The binder covered a surface of the target, a DUF3168 domain-containing protein, made up of several strands, a glycine-rich loop and the C-terminal end of the chain. The binder was a 90-residue miniprotein that faced this surface with its own strands. All structures and binding outcomes described here were produced by a model, and none was measured.

Target sequence: MTKDKALHAWFSQFLPSYPTSNVPDDAVFPWLTYELITGSWESGEIPLTVNLWYYTESEAMPNAKAQEISDAIGMGGCMVAYDGGAMWIKRGSPWCQNIADESDKNIKRRYLNITVEYLSQN

Starting binder sequence: MSPKLDFLKQENGSTVVVAMVYDPEDNSDIPNIAHVIILDKDGNTLDQWKQYRSSFDPEKSIDLSEEEIDELFEEFKEEAIKEYKKRINQ

Computed backbone of the complex, before any changes:
Amino acid sequence: MTKDKALHAWFSQFLPSYPTSNVPDDAVFPWLTYELITGSWESGEIPLTVNLWYYTESEAMPNAKAQEISDAIGMGGCMVAYDGGAMWIKRGSPWCQNIADESDKNIKRRYLNITVEYLSQN
Amino acid sequence: MSPKLDFLKQENGSTVVVAMVYDPEDNSDIPNIAHVIILDKDGNTLDQWKQYRSSFDPEKSIDLSEEEIDELFEEFKEEAIKEYKKRINQ
Repeated sequence: MTKDKALHAWFSQFLPSYPTSNVPDDAVFPWLTYELITGSWESGEIPLTVNLWYYTESEAMPNAKAQEISDAIGMGGCMVAYDGGAMWIKRGSPWCQNIADESDKNIKRRYLNITVEYLSQN
Repeated sequence: MSPKLDFLKQENGSTVVVAMVYDPEDNSDIPNIAHVIILDKDGNTLDQWKQYRSSFDPEKSIDLSEEEIDELFEEFKEEAIKEYKKRINQ
């Protein structure tokens, strides 16, 4: 399994997951988007843009999912193997930000601070 | 400290993956955690656990040499193989 497929599979355990640039027109709430933030030259850690997208009046539902993901990463992060390496998934700080939608307050968006570090076999 | 990663192929076609890392929520850069992942012959995850150093002392471990880090990694790998063999015999 390639590292891109492994990362997609990892996120998909929580919600239907898509790269930010490739959400299907027929996607059904709730879903997760993610994207690696490229351009860090000085660190093996790569920050991700990760968002949860809900259509609901409930603040509790997206908050509960954010907590579920936090628990799955856990203290010390979690490790996912792929062909020729492993990725170390870590929680960042602040963990979760509530981002309000200007046009529809029932759209609940949670930005999660997640980083990955790719490890090569020694 | 750089993380260490190794893939330990077993005779039955399984692979024991060992990644030695530090605790990202700890202020020390001391390697004190190993993630162990067991893969089948097709690369599917069969089992996964964490190992912690039983005799961790952050004061003594601040300035580990590369040789001392390599020795710690070998210890984690030996422990991972031992635990893997224990689990498959159950």

At the start, the binder's first strand lay against target G84 to A86 and L119 to N122. Its second and third strands covered the area around target M79 and W88, and its fourth reached the loop containing target M75 and G77. Each candidate was made from the running best and compared with it. Target residues are marked as such, and all other residues and all swaps belong to the binder.

## Candidate 1: D63S

D63S removed a negative charge from a loop position that had no stable contact with the target. Predicted binding was essentially unchanged, and the starting design remained the running best. The serine made no contact either, which probably explains the lack of effect.

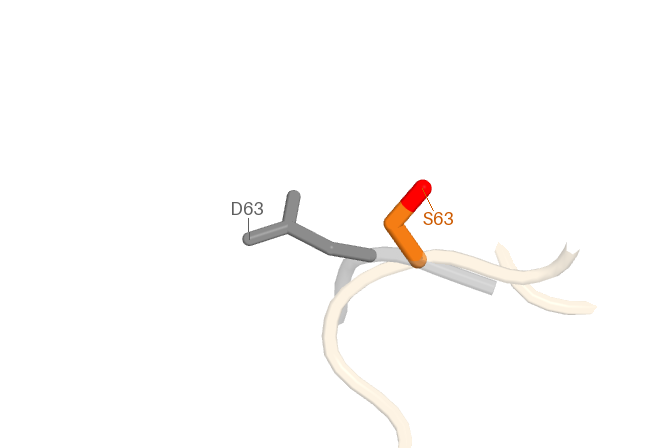
D63S, with the old side chain in gray and the new in orange; target residues, blue in other close-ups, are too distant to be drawn. In every panel, a dashed line is a polar contact in that particular model; the description keeps to bonds found in a majority of the models.

## Candidate 2: K82E

K82E reversed a charge in the binder's helix, where the lysine did not engage the target. By the model, the candidate was about as likely to bind as before, and it was not kept. E82 also stayed clear of the interface.

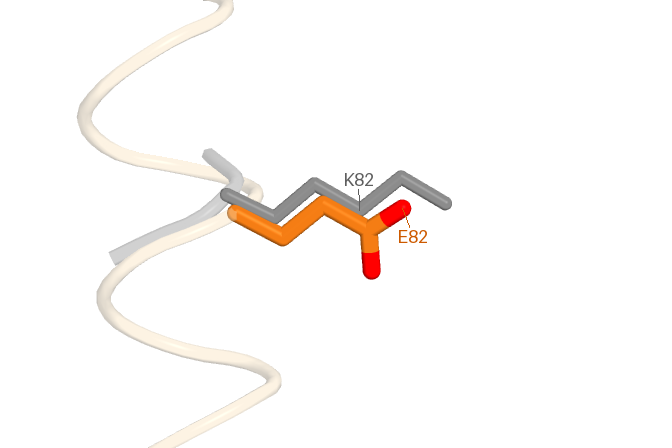
K82E, with no target residue near enough to be drawn.

## Candidate 3: E25D+H35F

E25D+H35F altered a loop glutamate that formed a salt bridge with target R91 and a third-strand histidine that rested on target C78 and M79. The modelled interface improved, and this candidate became the running best.

F35 kept the histidine's contacts and added target G77 and W88. D25 had no lasting partner, and Q48 lost its hydrogen bond to the backbone of target M79. A larger, nonpolar ring between methionine and tryptophan plausibly outweighed these polar losses, although neither swap was tested alone.

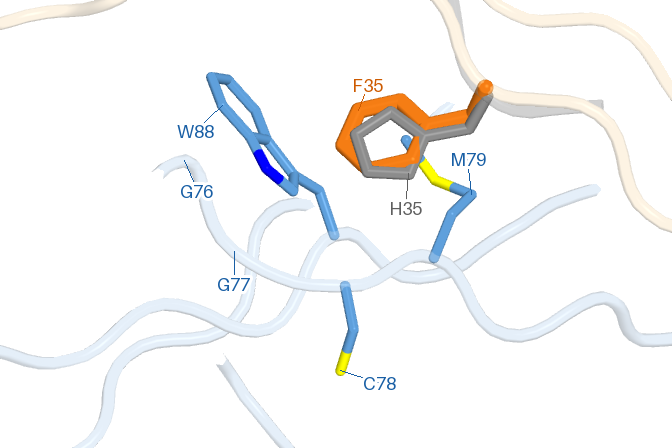
H35F beside target G76 to M79 and W88.

## Candidate 4: F35Y+R53K

F35Y+R53K added a hydroxyl to the ring lying against target G77, C78, M79 and W88, and exchanged a fourth-strand arginine outside the interface. The pair was predicted to impair binding and was dropped.

Y35 hydrogen-bonded to target W88 and the backbone of target G76 and G77, but lost the ring's packing against the tryptophan. K53 made no contact. The new bonds may not have repaid the cost of taking the hydroxyl out of water.

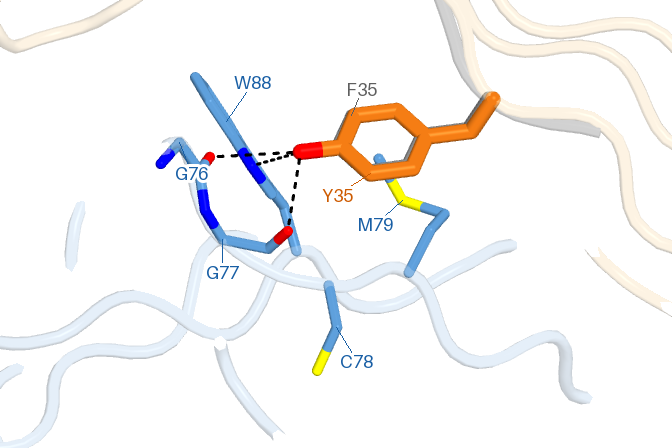
F35Y with target G76 to M79 and W88.

## Candidate 5: L5Y+V21I

L5Y+V21I enlarged two side chains. L5, on the first strand, had nestled among target G85, A86, L119, S120 and Q121, while V21, on the second, touched target W88. Predicted binding was greatly reduced, so the running best stood.

I21 still met target W88, whereas Y5 packed only against target L119 and hydrogen-bonded to the backbone of target S120. F7 also lost target G84, and I37 lost target V80. Tyrosine was probably too bulky for the leucine's site, though V21I may have contributed.

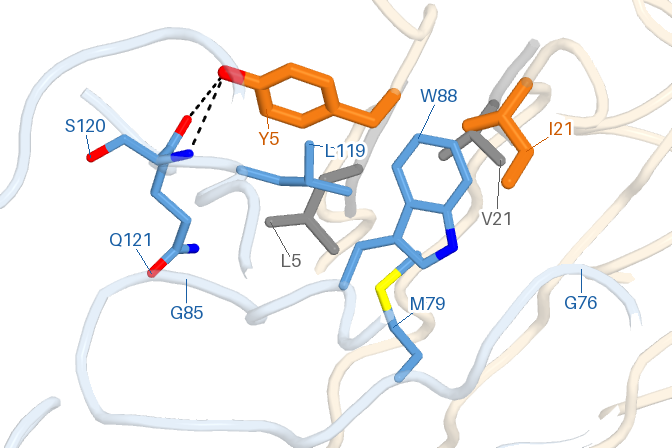
L5Y+V21I, with target residues including G85, W88 and L119 to Q121.

## Candidate 6: Y52F

Y52F removed the hydroxyl from a fourth-strand tyrosine that hydrogen-bonded to the backbone of target M75. The model found this candidate more likely to bind, and the swap was carried forward. F52 lay against target M75 and G76, suggesting that nonpolar contact with this part of the loop was worth more than the hydrogen bond.

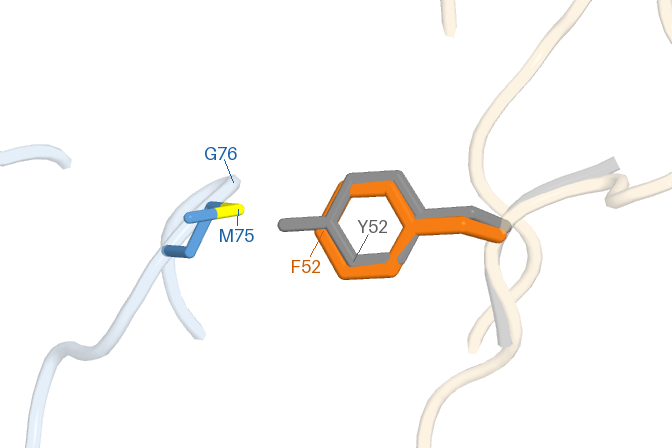
Y52F next to target M75 and G76.

## Candidate 7: K50L

K50L replaced a fourth-strand lysine that donated hydrogen bonds to the backbone of target I73, M75 and G77. The modelled interface deteriorated sharply, and the swap was discarded.

L50 found no stable partner. In addition, I33 separated from target G76, and F52 from target M75 and G76. A lysine amine can bridge several backbone carbonyls, as leucine cannot, and it probably held this loop against the neighboring binder residues.

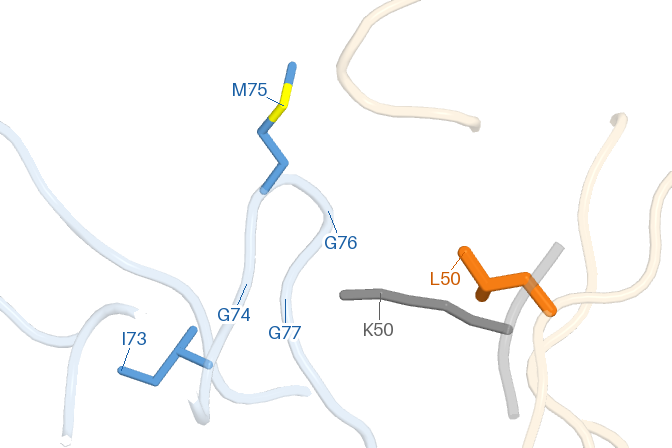
K50L facing target I73 to G77.

## Candidate 8: L5Y+F35P

L5Y+F35P changed the leucine seated between target G85, A86 and L119 to Q121, along with the ring covering target G77 to M79 and W88. Predicted binding was reduced, and neither swap was retained.

The binder shifted on the target. Y5 touched only target L119, while P35 kept the ring's partners and added target G76. F7 and V17 gained contacts, but P3, D6 and I33 lost theirs. A poor tyrosine fit and proline's tendency to distort strands were both possible causes.

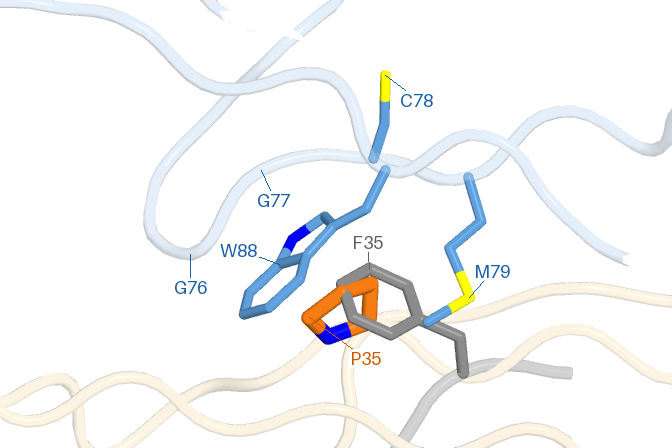
F35P against target G76 to M79 and W88.

## Candidate 9: P24G

P24G removed a loop proline that only grazed target W88 and K90. Predicted binding stayed about level, and the running best kept its proline. G24 made no contact, but D23 gained a salt bridge with target K90, which may have offset a looser loop.

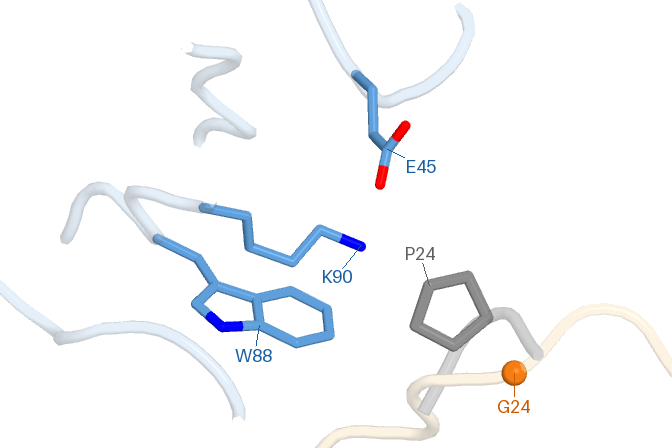
P24G near target E45, W88 and K90.

## Candidate 10: F7V+I37F

F7V+I37F shrank a first-strand residue touching target G85 and Q121 and enlarged a third-strand residue lying over target M79, V80 and A81. The candidate was much less likely to bind, by the model, and was set aside.

V7 retained only target Q121, while F37 kept the isoleucine's partners and reached target A86. Lost cover at position 7, crowding at position 37, or both could have been responsible.

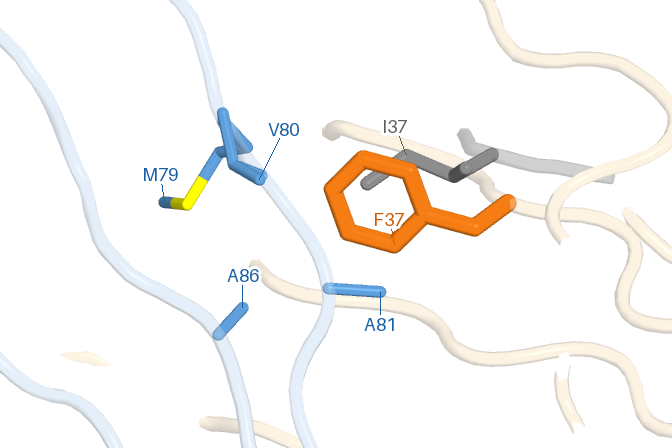
I37F over target M79, V80, A81 and A86.

## Candidate 11: L5S+F73L

L5S+F73L exchanged the leucine that contacted target G85, A86 and L119 to Q121, and a helix phenylalanine with no target partner. Together they were predicted to impair binding severely, and both were dropped.

S5 hydrogen-bonded to the backbone of target S120 but supplied none of the leucine's packing. D6 lost its bond to target Q121, and F52 lost target G76. Serine probably left the site underfilled, although L73, still outside the interface, might have disturbed the binder's fold.

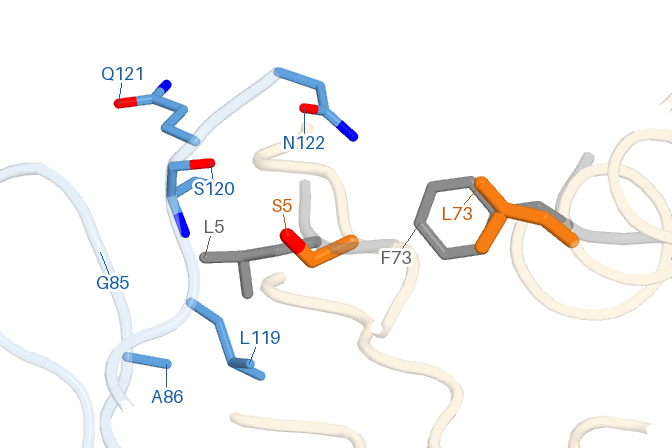
L5S+F73L, with target G85, A86 and L119 to N122.

## Candidate 12: I37V+K50T

I37V+K50T shortened both the isoleucine over target M79 to A81 and the lysine bonded to the backbone of target I73, M75 and G77. A large reduction in predicted binding followed, leaving the running best in place.

V37 reached only target M79, T50 had no stable contact, and F52 lost target G76. In view of K50L, losing the lysine may have been enough to explain the result.

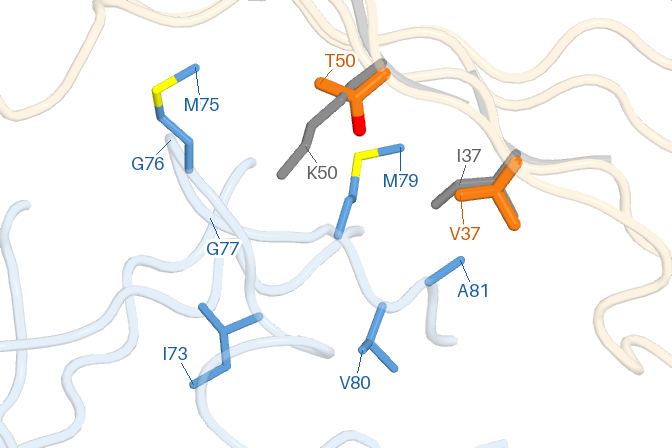
I37V+K50T, with target I73, M75 to G77 and M79 to A81.

## Candidate 13: L5D+K50E

L5D+K50E put acidic residues in place of the leucine beside target A86 and L119 and the lysine that bonded to target I73, M75 and G77. The model rated binding far less likely, and the candidate was rejected.

The binder could not be placed reliably, so no new contacts could be assigned. On chemical grounds, aspartate would be costly to bury in the leucine's site, and glutamate could not donate hydrogen bonds to backbone carbonyls.

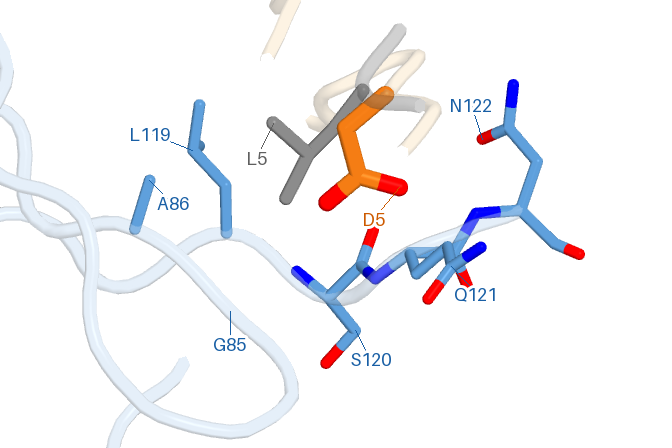
L5D, overlaid on the earlier design's pose, with target G85, A86 and L119 to N122.

## Candidate 14: F7L+F35Y

F7L+F35Y replaced two phenylalanines, the first touching target G85 and Q121 and the second target G77 to M79 and W88. The modelled interface deteriorated, and the swaps were not kept.

L7 touched only target G84, and F52 lost target G76. Y35 again hydrogen-bonded to target G76, G77 and W88. This second setback with tyrosine suggested a preference for a nonpolar ring, though another swap accompanied it each time.

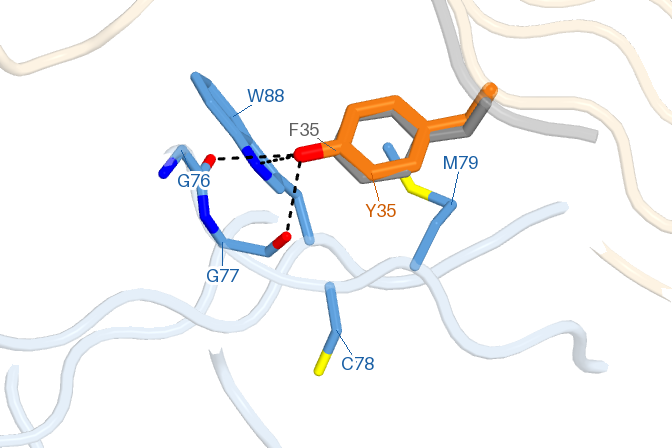
F35Y amid target G76 to M79 and W88.

## Candidate 15: W49F+K50P

W49F+K50P changed neighbors on the fourth strand: a tryptophan without target contacts and the lysine that bridged target I73, M75 and G77. Predicted binding fell steeply, and the running best was unchanged.

Neither new residue engaged the target, and F52 parted from target M75 and G76. Loss of the lysine's hydrogen bonds was again the likely cause, perhaps compounded by proline in a strand.

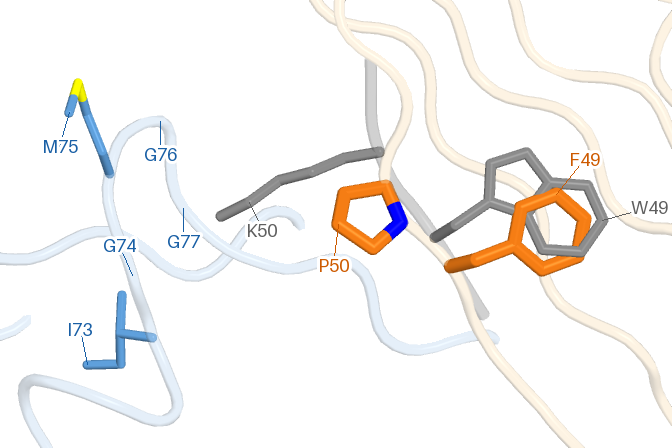
W49F+K50P beside target I73 to G77.

## Candidate 16: K9P+D26T

K9P+D26T altered a first-strand lysine and a loop aspartate, neither in lasting contact with the target. Predicted binding was improved, and both swaps entered the running best.

T26 settled against target M75 and G76, and D23 gained a salt bridge with target K90, while P9 stayed off the target. Threonine, uncharged and bearing a methyl group, may have suited this loop better than aspartate, but an effect of P9 on the binder's shape could not be excluded.

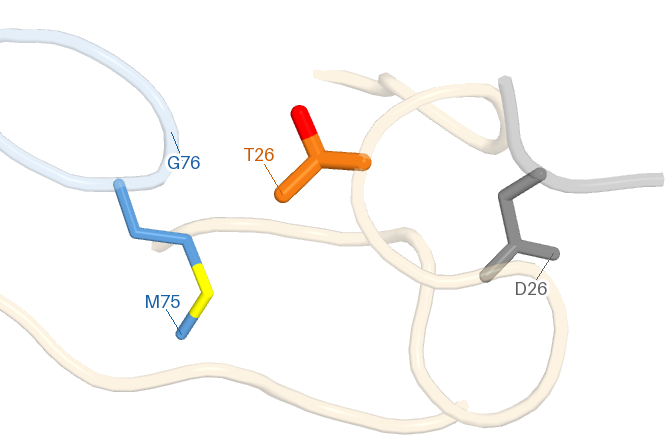
D26T with target M75 and G76, the old binder overlaid on the new pose.

## Candidate 17: I33L+F56E

I33L+F56E changed a third-strand isoleucine touching target G76 and a loop phenylalanine outside the interface. This candidate was less likely to bind, by the model, and was not adopted.

L33 still touched target G76, and E56 made no contact. P24 moved against target G76, W88 and K90, while D23 lost target W88 and its salt bridge with target K90, and T26 lost target M75. Either swap may have acted indirectly by rearranging that binder loop.

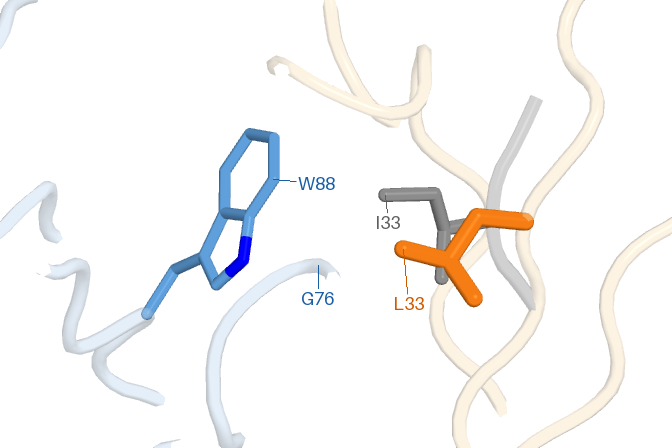
I33L near target G76 and W88.

## The best design and what the target favored

Candidate 16 was the best overall. It carried K9P+E25D+D26T+H35F+Y52F, its predicted binding was greatly improved over the start, and its interface was modelled with confidence.

Final binder sequence: MSPKLDFLPQENGSTVVVAMVYDPDTNSDIPNIAFVIILDKDGNTLDQWKQFRSSFDPEKSIDLSEEEIDELFEEFKEEAIKEYKKRINQ

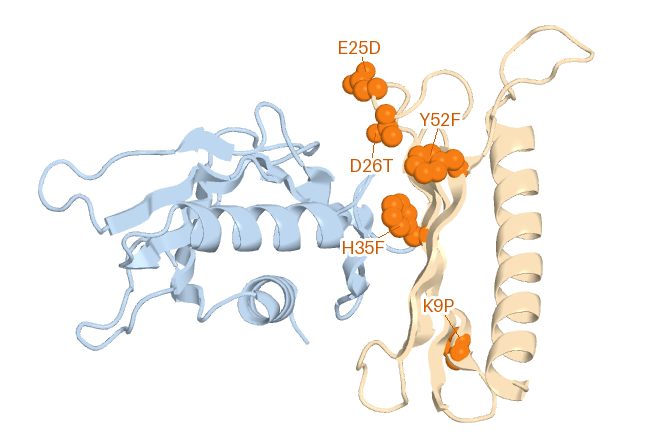
The final complex, with the target in pale blue, the binder in pale orange and side chains that differ from the start as orange spheres.

The predictions favored a largely nonpolar face with a polar anchor, K50, bonded to the backbone of target I73, M75 and G77. Around that loop they favored phenylalanine at position 52, against target M75, and at position 35, against target M79 and W88. T26 and the salt bridge from D23 to target K90 accompanied a further gain. Elsewhere, they favored keeping a medium-sized aliphatic residue, L5, between target A86 and L119, an aromatic F7 by target G85 and Q121, and a branched I37 over target M79 to A81. Among these preferences, only those at positions 50 and 52 were isolated by single swaps.

The predictions argued against replacing K50, putting a bulky, small polar or charged residue at position 5, shrinking F7, resizing I37, or having a hydroxyl on the ring at position 35 or 52. Charge changes at positions 63 and 82, away from the interface, offered no predicted benefit.